A nanobody against a Candidatus Accumulibacter protein, mutation by mutation

The starting design is a nanobody (VHH) modelled against a polyhydroxyalkanoic acid system family protein from Candidatus Accumulibacter.

Target: MSDIIIRRQHGKSLAEARASAEHMAAELKEEFDLDYIWIGNVMRFKRPGVAGELSVNDQTVALNIRLGLLLFALKPAIEREIHRFFDENFPS

Starting design: EVQLVESGGGQVETGGSLRLSCQASGSDFSRYNMAWFRQRPGKEREFVATIFVLRGFKTYGSSVKGRFTISRDNAKSTVYLQMNSLKPEDTAVYYCYAEYVDDNSWGQGTQVTVSS

Predicted complex (target, then binder):
Amino acid sequence: MSDIIIRRQHGKSLAEARASAEHMAAELKEEFDLDYIWIGNVMRFKRPGVAGELSVNDQTVALNIRLGLLLFALKPAIEREIHRFFDENFPS
Amino acid sequence: EVQLVESGGGQVETGGSLRLSCQASGSDFSRYNMAWFRQRPGKEREFVATIFVLRGFKTYGSSVKGRFTISRDNAKSTVYLQMNSLKPEDTAVYYCYAEYVDDNSWGQGTQVTVSS
């Protein structure tokens, strides 16, 4: 059950899309202290009040995020920032 | 799983102060966002204050902003609620709440009674 779902076509090779996802994750780690690990082409990440997965295949990148009670009230702002990160790292 | 025990409740006169404590055990306290909620007589449980792990950001309910202060001491696994300028409408059971994505816990509550 996800609170935020974003799915986009990336127009890159899988390797390039994986590298873009890694760059986005590094920015999120620095800005929000969001720890992450890769399991194949799925990145799993979490911090207090947030958990999710980012998956990459040959055509799409998909993000699924669950928010805790204390962060749910901030969902519109969080979703807006996530779209900004996606636009920067996966421009159409 | 984290277990939470509140203390420091009691009876106080209008205009007085109390400090509530919430002792955590069973898990690494430092990874949890911590919050206080309260339930006034005949009302639903309502938000009071949160202290986030991320940079220690704090938020407050509008009715307590400027009068209440949340803080935490990770070395003691304790979160505090300093309540100043208390009013009769602050009379409630105060609950501590701990949040991680898959591990959320409530305390049993501590009664605060503010007399006229």

Residues are numbered sequentially along each chain, not by an antibody scheme. All structures and binding effects here come from computation rather than measurement.

The binder sits over the target's helical leucines L69, L70 and L71. Binder A35, F37, T50, F52 and Y97 gather around target L70, while binder E99 hydrogen-bonds to the backbone of target L69 and L70. Binder Y100 rests against target P48, whose backbone hydrogen-bonds with binder N33. In CDR2, L54 meets target F32 and R55 hydrogen-bonds to the backbone of target E31. In CDR3, D102 forms a salt bridge with target R66. Each new design is made from, and compared with, the best so far, called the working design.

1. V101D+D102W is computed to be unfavorable. Binder V101 only grazes the target around G49 and V50, and D102 pairs with target R66. The mutant cannot be placed reliably, so any explanation is an inference: tryptophan gives up the salt bridge, and aspartate brings charge to a partly nonpolar spot. The starting design remains the working design.

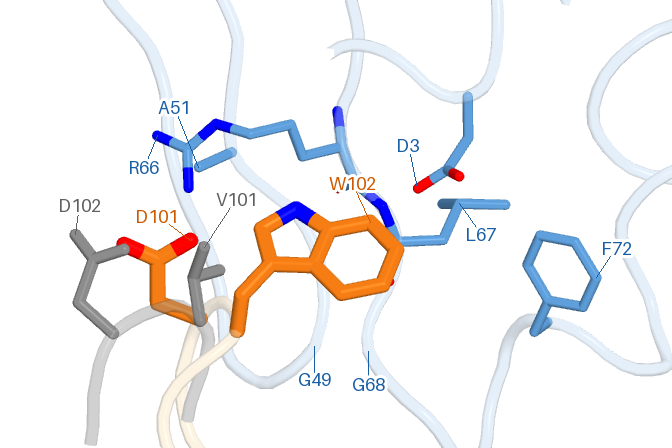
V101D+D102W overlaid on the earlier pose near target G49, A51 and R66, with old side chains gray, new ones orange and target residues blue. Each close-up shows one of several predicted models, with close polar atoms joined by dashes; the discussion ignores those that don't recur across predictions.

2. With F52Y+Y100D, predicted affinity rises. Binder Y52 keeps the phenylalanine's contacts with target L70 and L71, reaches L74, and adds a hydrogen bond to the L70 backbone. Binder D100 only brushes target P48 and G49, where tyrosine had leaned on P48. The new hydroxyl at 52 is a plausible source of the gain, though neither mutation is tested alone. Both are carried forward.

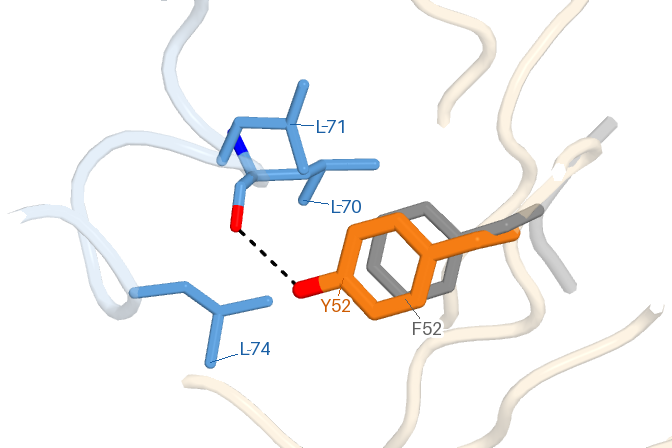
F52Y beside target L70, L71 and L74.

3. D28N+L54I+V101I outperforms the working design in silico. The larger isoleucine at 101 turns glancing contact into packing against target V50, R66 and L67. Binder 54 still meets target F32, and binder 28 makes no lasting contact either way. Meanwhile binder R31 gains a salt bridge to target D33, a hydrogen bond to that residue's backbone, and another from its own backbone to target R47. Either region could supply the gain, and all three mutations are kept.

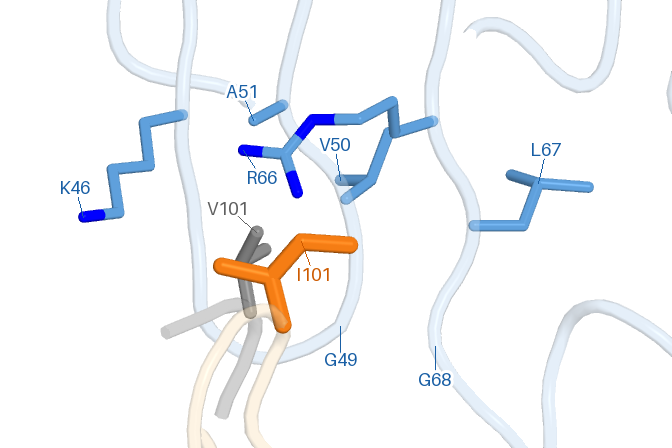
V101I among target G49, V50, A51, R66 and L67.

4. The predicted effect of N104D is positive. Neither side chain holds a contact with the target, so direct interactions do not explain this. A close approach between the positive charges of binder R31 and target R47 disappears, which may help indirectly. D104 joins the working design.

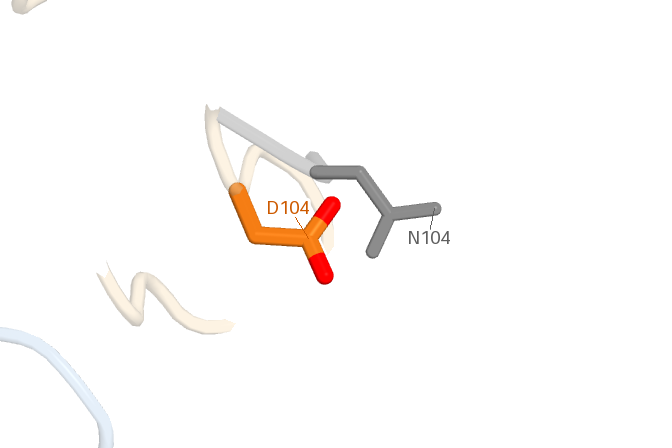
N104D, with no target residue near enough to draw.

5. F57L leaves predicted affinity about the same. Leucine settles against target L74, which the phenylalanine only skims, but this extra contact brings no evident benefit. The working design keeps F57.

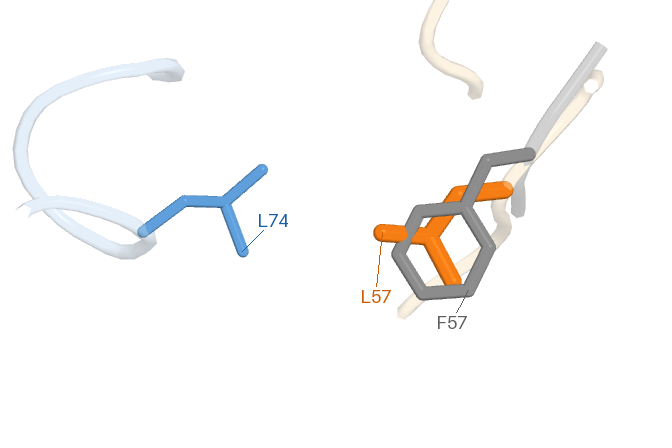
F57L next to target L74.

6. Y32F is computed to be roughly neutral. Either ring at this CDR1 position lies against target P48, suggesting that the hydroxyl adds little to the aromatic contact with proline. Binder Y32 stays.

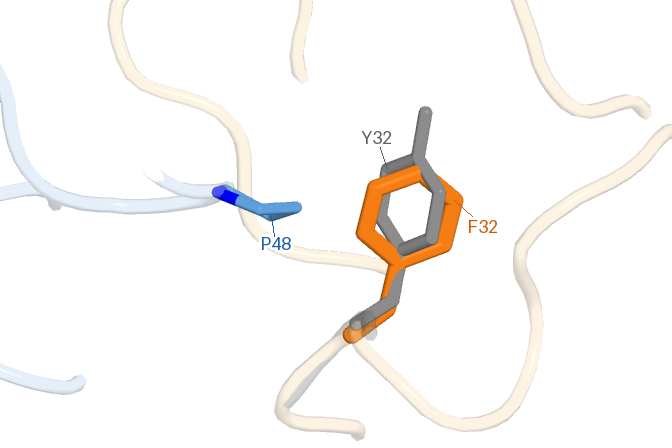
Binder mutation Y32F beside target P48.

7. With A35Y+R55Y, the modelled interaction gets much weaker, and no dependable pose emerges. Binder R55 has no stable target contact by this stage, whereas the small A35 lies directly against target L70. A tyrosine there probably crowds the space the leucine occupies, although the two effects are not separated. Neither mutation is kept.

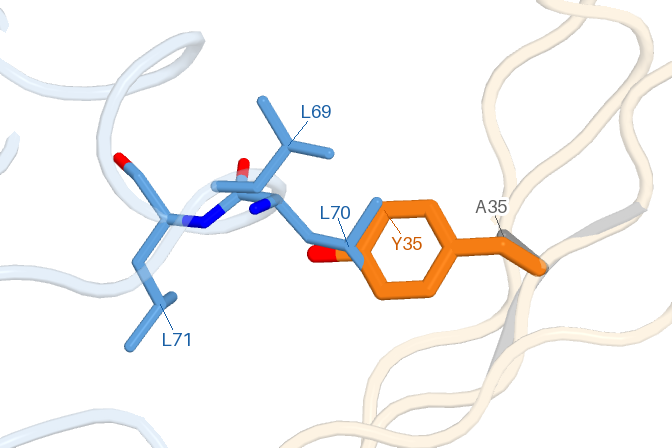
A35Y overlaid on the earlier pose, with target L69, L70 and L71.

8. T50V+D100N underperforms badly in silico. In the working design, T50 touches target L70 and D100 now rests against target P48; the mutant's placement is uncertain. Both swaps roughly preserve size, removing a hydroxyl and a charge respectively. Polarity may therefore matter here, but the contacts do not explain so large a loss. The pair is dropped.

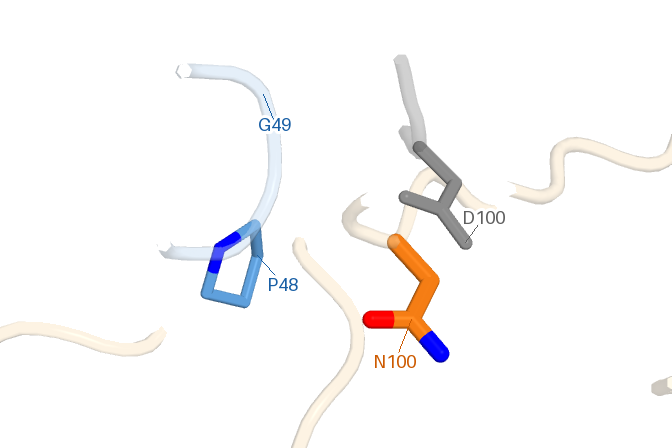
D100N near target P48 and G49.

9. Y52N+D102R makes predicted affinity fall sharply, leaving no trustworthy pose. Asparagine lacks the ring that binder Y52 spreads across target L70, L71 and L74, and arginine puts a positive charge where binder D102 pairs with target R66. Lost packing and repulsion could both contribute. The working design is unchanged.

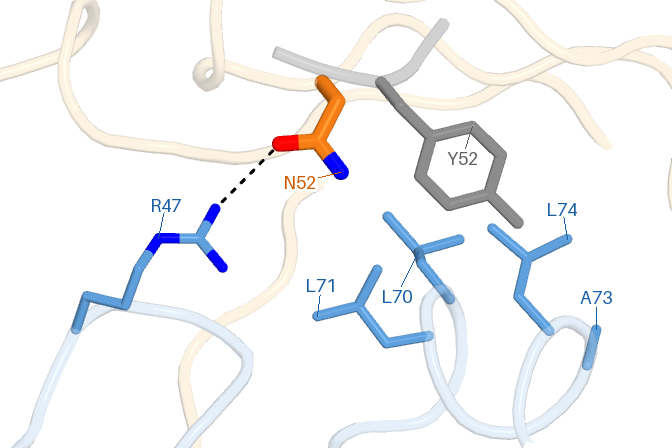
Y52N with target R47, L70, L71 and L74.

10. The predicted effect of Y52M+D100N is strongly negative, and the complex cannot be modelled with confidence. Methionine is hydrophobic but cannot donate tyrosine's hydrogen bond to the backbone of target L70. However, D100N, beside target P48, also appears in design 8 and could underlie both losses. Neither mutation is adopted.

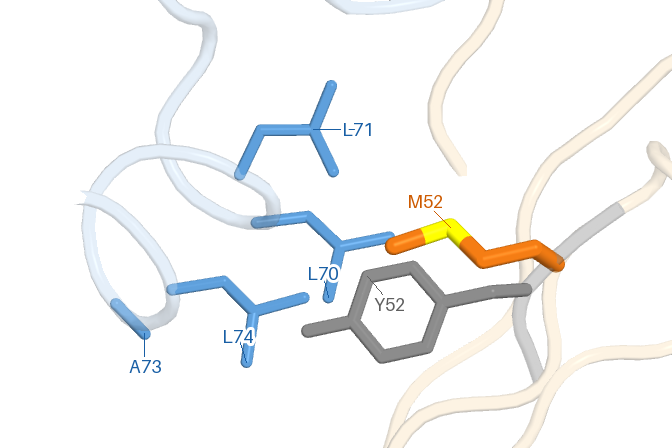
Y52M with target L70, L71, A73 and L74.

11. T50I+D100Y+D102G is computed to be highly unfavorable. With no reliable pose, the old contacts are the only guide: isoleucine adds bulk against target L70, and glycine removes the salt bridge to target R66 and may loosen CDR3. Tyrosine at binder 100 restores the starting residue beside target P48. All three are discarded.

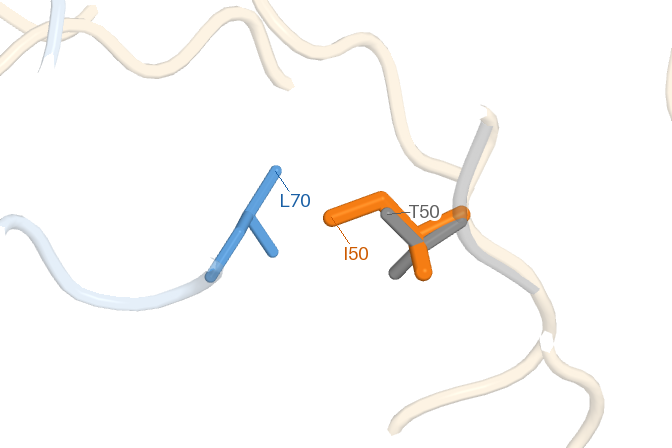
T50I overlaid on the earlier pose beside target L70.

12. N33F+T50K greatly weakens the modelled interaction. Binder N33 now only skirts target L70 and L71, while binder T50 sits against L70. The new contacts are uncertain, but a large ring and a long, charged lysine would plausibly overfill the space around these leucines. The working design stands.

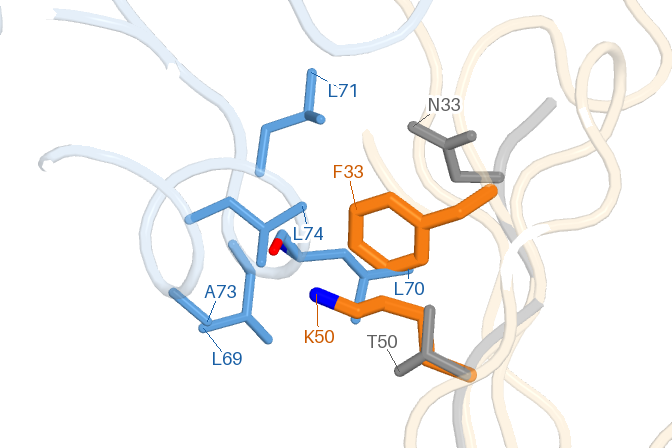
N33F+T50K overlaid on the earlier pose, with target L69, L70, L71 and L74.

13. For A35L+R55H+E99L, predicted affinity falls steeply, and no convincing pose is found. Binder E99 hydrogen-bonds to the backbone of target L69, L70 and L71. A carboxylate suits the exposed NH groups at the start of a helix, and leucine cannot accept such bonds. Added bulk at binder 35 may also crowd target L70, while binder R55 has no lasting contact to lose. None is retained.

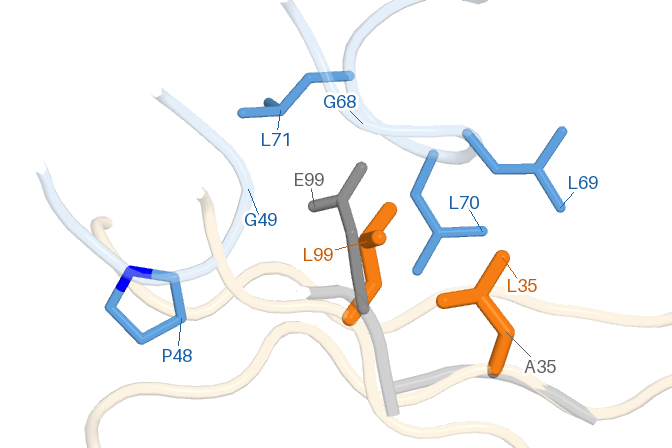
A35L+E99L overlaid on the earlier pose, with target G49, G68, L69, L70 and L71.

14. Y32I+N33I underperforms in silico by a wide margin. It removes the binder ring that lies on target P48 and the polar side chain at the fringe of target L70 and L71. Adjacent β-branched residues might also distort CDR1, but there is no secure pose to check this against. Both are set aside.

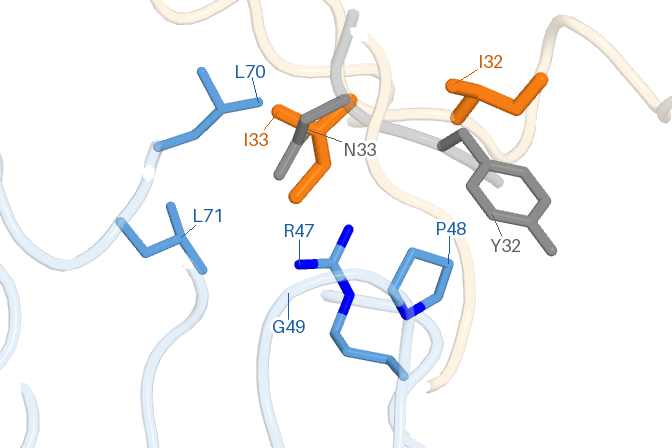
Y32I+N33I near target R47, P48, L70 and L71.

15. With R55G+D103P, the modelled interaction gets stronger. Neither position holds a target contact before or after, but binder D100 gains a hydrogen bond to the backbone of target G49. Glycine frees the backbone and proline restricts it, so the benefit may come from loop shape. Both enter the working design.

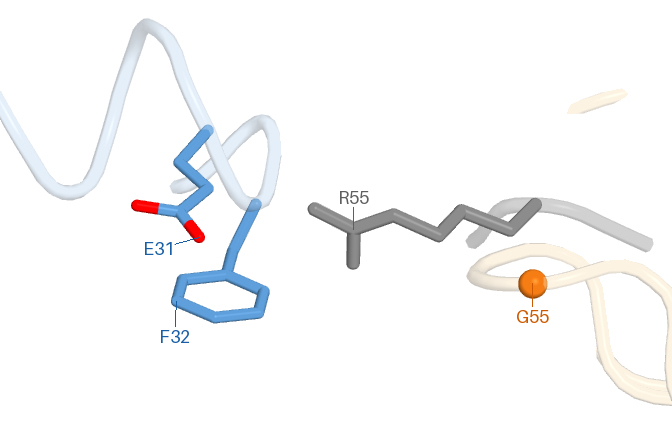
R55G near target E31 and F32.

16. E99R has a strongly negative predicted effect. The glutamate nestles against target G49, G68, L70 and L71 and hydrogen-bonds to the backbone of L69 through L71. Arginine is longer, positive and a hydrogen-bond donor, so it probably cannot fill this role, and the mutant finds no reliable pose. Here the loss traces to a single position, and binder E99 stays.

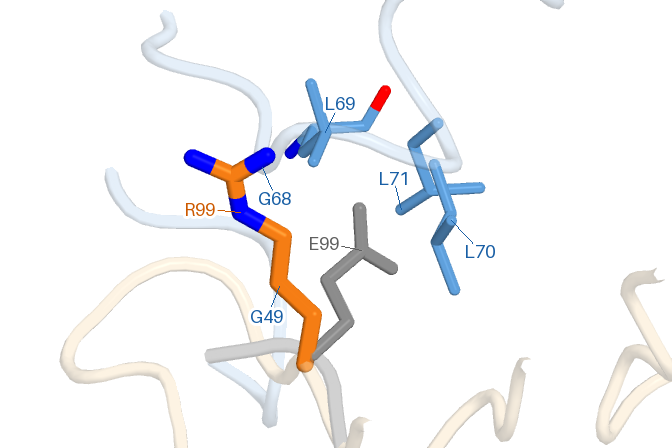
E99R overlaid on the earlier pose, with target G49, G68, L69, L70 and L71.

17. R31Q+D102N lowers predicted affinity. Binder Q31 keeps its backbone hydrogen bond to target R47 and its contact with P48, but loses arginine's salt bridges to target D33 and D35 and the bond to the D33 backbone. Binder N102 merely grazes target R66. Neutral amides seem to be poor substitutes for these charge pairs, though each one's share is unknown. Neither is kept.

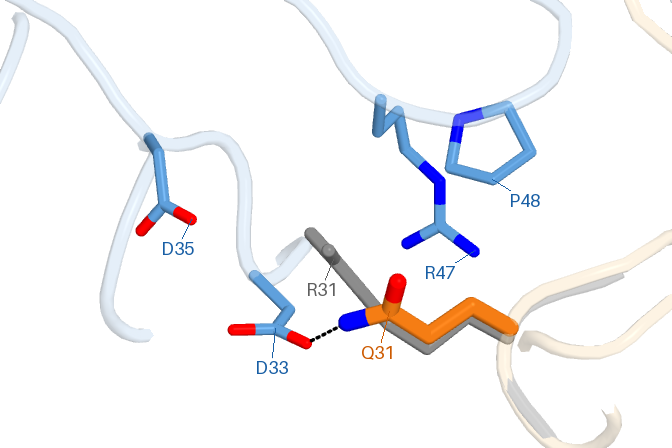
R31Q with target D33, D35, R47 and P48.

18. I54F performs about as well as the working design in silico. Both side chains lie against target F32, as the original leucine does, so this spot appears to accept various hydrophobic shapes. Binder I54 remains.

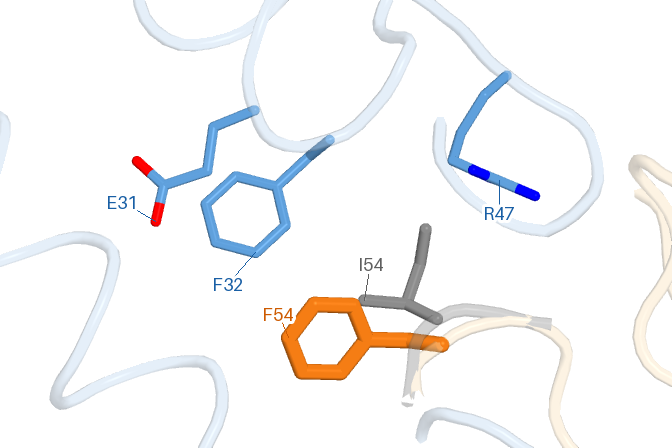
I54F beside target E31, F32 and R47.

The best overall is design 15, which carries D28N+F52Y+L54I+R55G+Y100D+V101I+D103P+N104D. It far outperforms the starting design in silico, and its interface is predicted with confidence.

Final design: EVQLVESGGGQVETGGSLRLSCQASGSNFSRYNMAWFRQRPGKEREFVATIYVIGGFKTYGSSVKGRFTISRDNAKSTVYLQMNSLKPEDTAVYYCYAEDIDPDSWGQGTQVTVSS

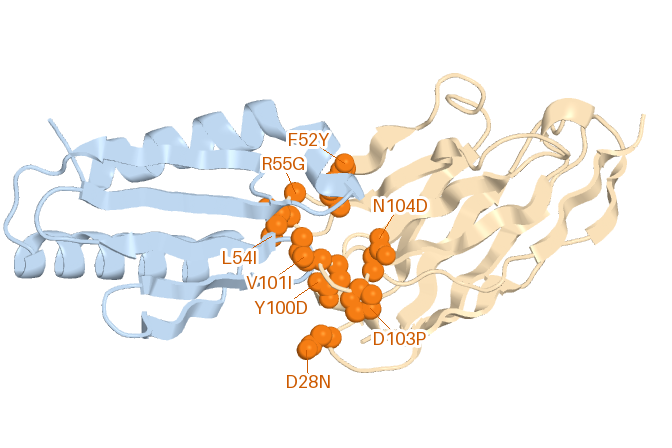
The whole final complex, with the target pale blue, the binder pale orange and side chains that differ from the start as orange spheres.

The predictions favor a binder that surrounds target L70 and satisfies the backbone nearby. Glutamate at binder 99 supplies the hydrogen bonds and has the most direct support. Tyrosine at binder 52 combines leucine packing with a backbone bond, and binder A35, F37, T50 and Y97 complete the pocket.

Around that core, the favored designs pair binder R31 with target D33 and D35, and binder D102 with target R66. They set an aromatic ring at binder 32 and aspartate at binder 100 against the target's P48–G49 loop, and isoleucine at binder 101 against target V50 and L67. Binder positions 54 and 57 tolerate the hydrophobic swaps tried, and loop positions without target contacts can still improve predicted affinity.

The predictions argue against replacing binder E99, adding bulk at binder 33, 35 or 50, losing the ring at 32 or 52, and removing the charge at 31, 100 or 102. Apart from E99R, these warnings come from combined mutations, so they mark likely risks without fixing the cost of each.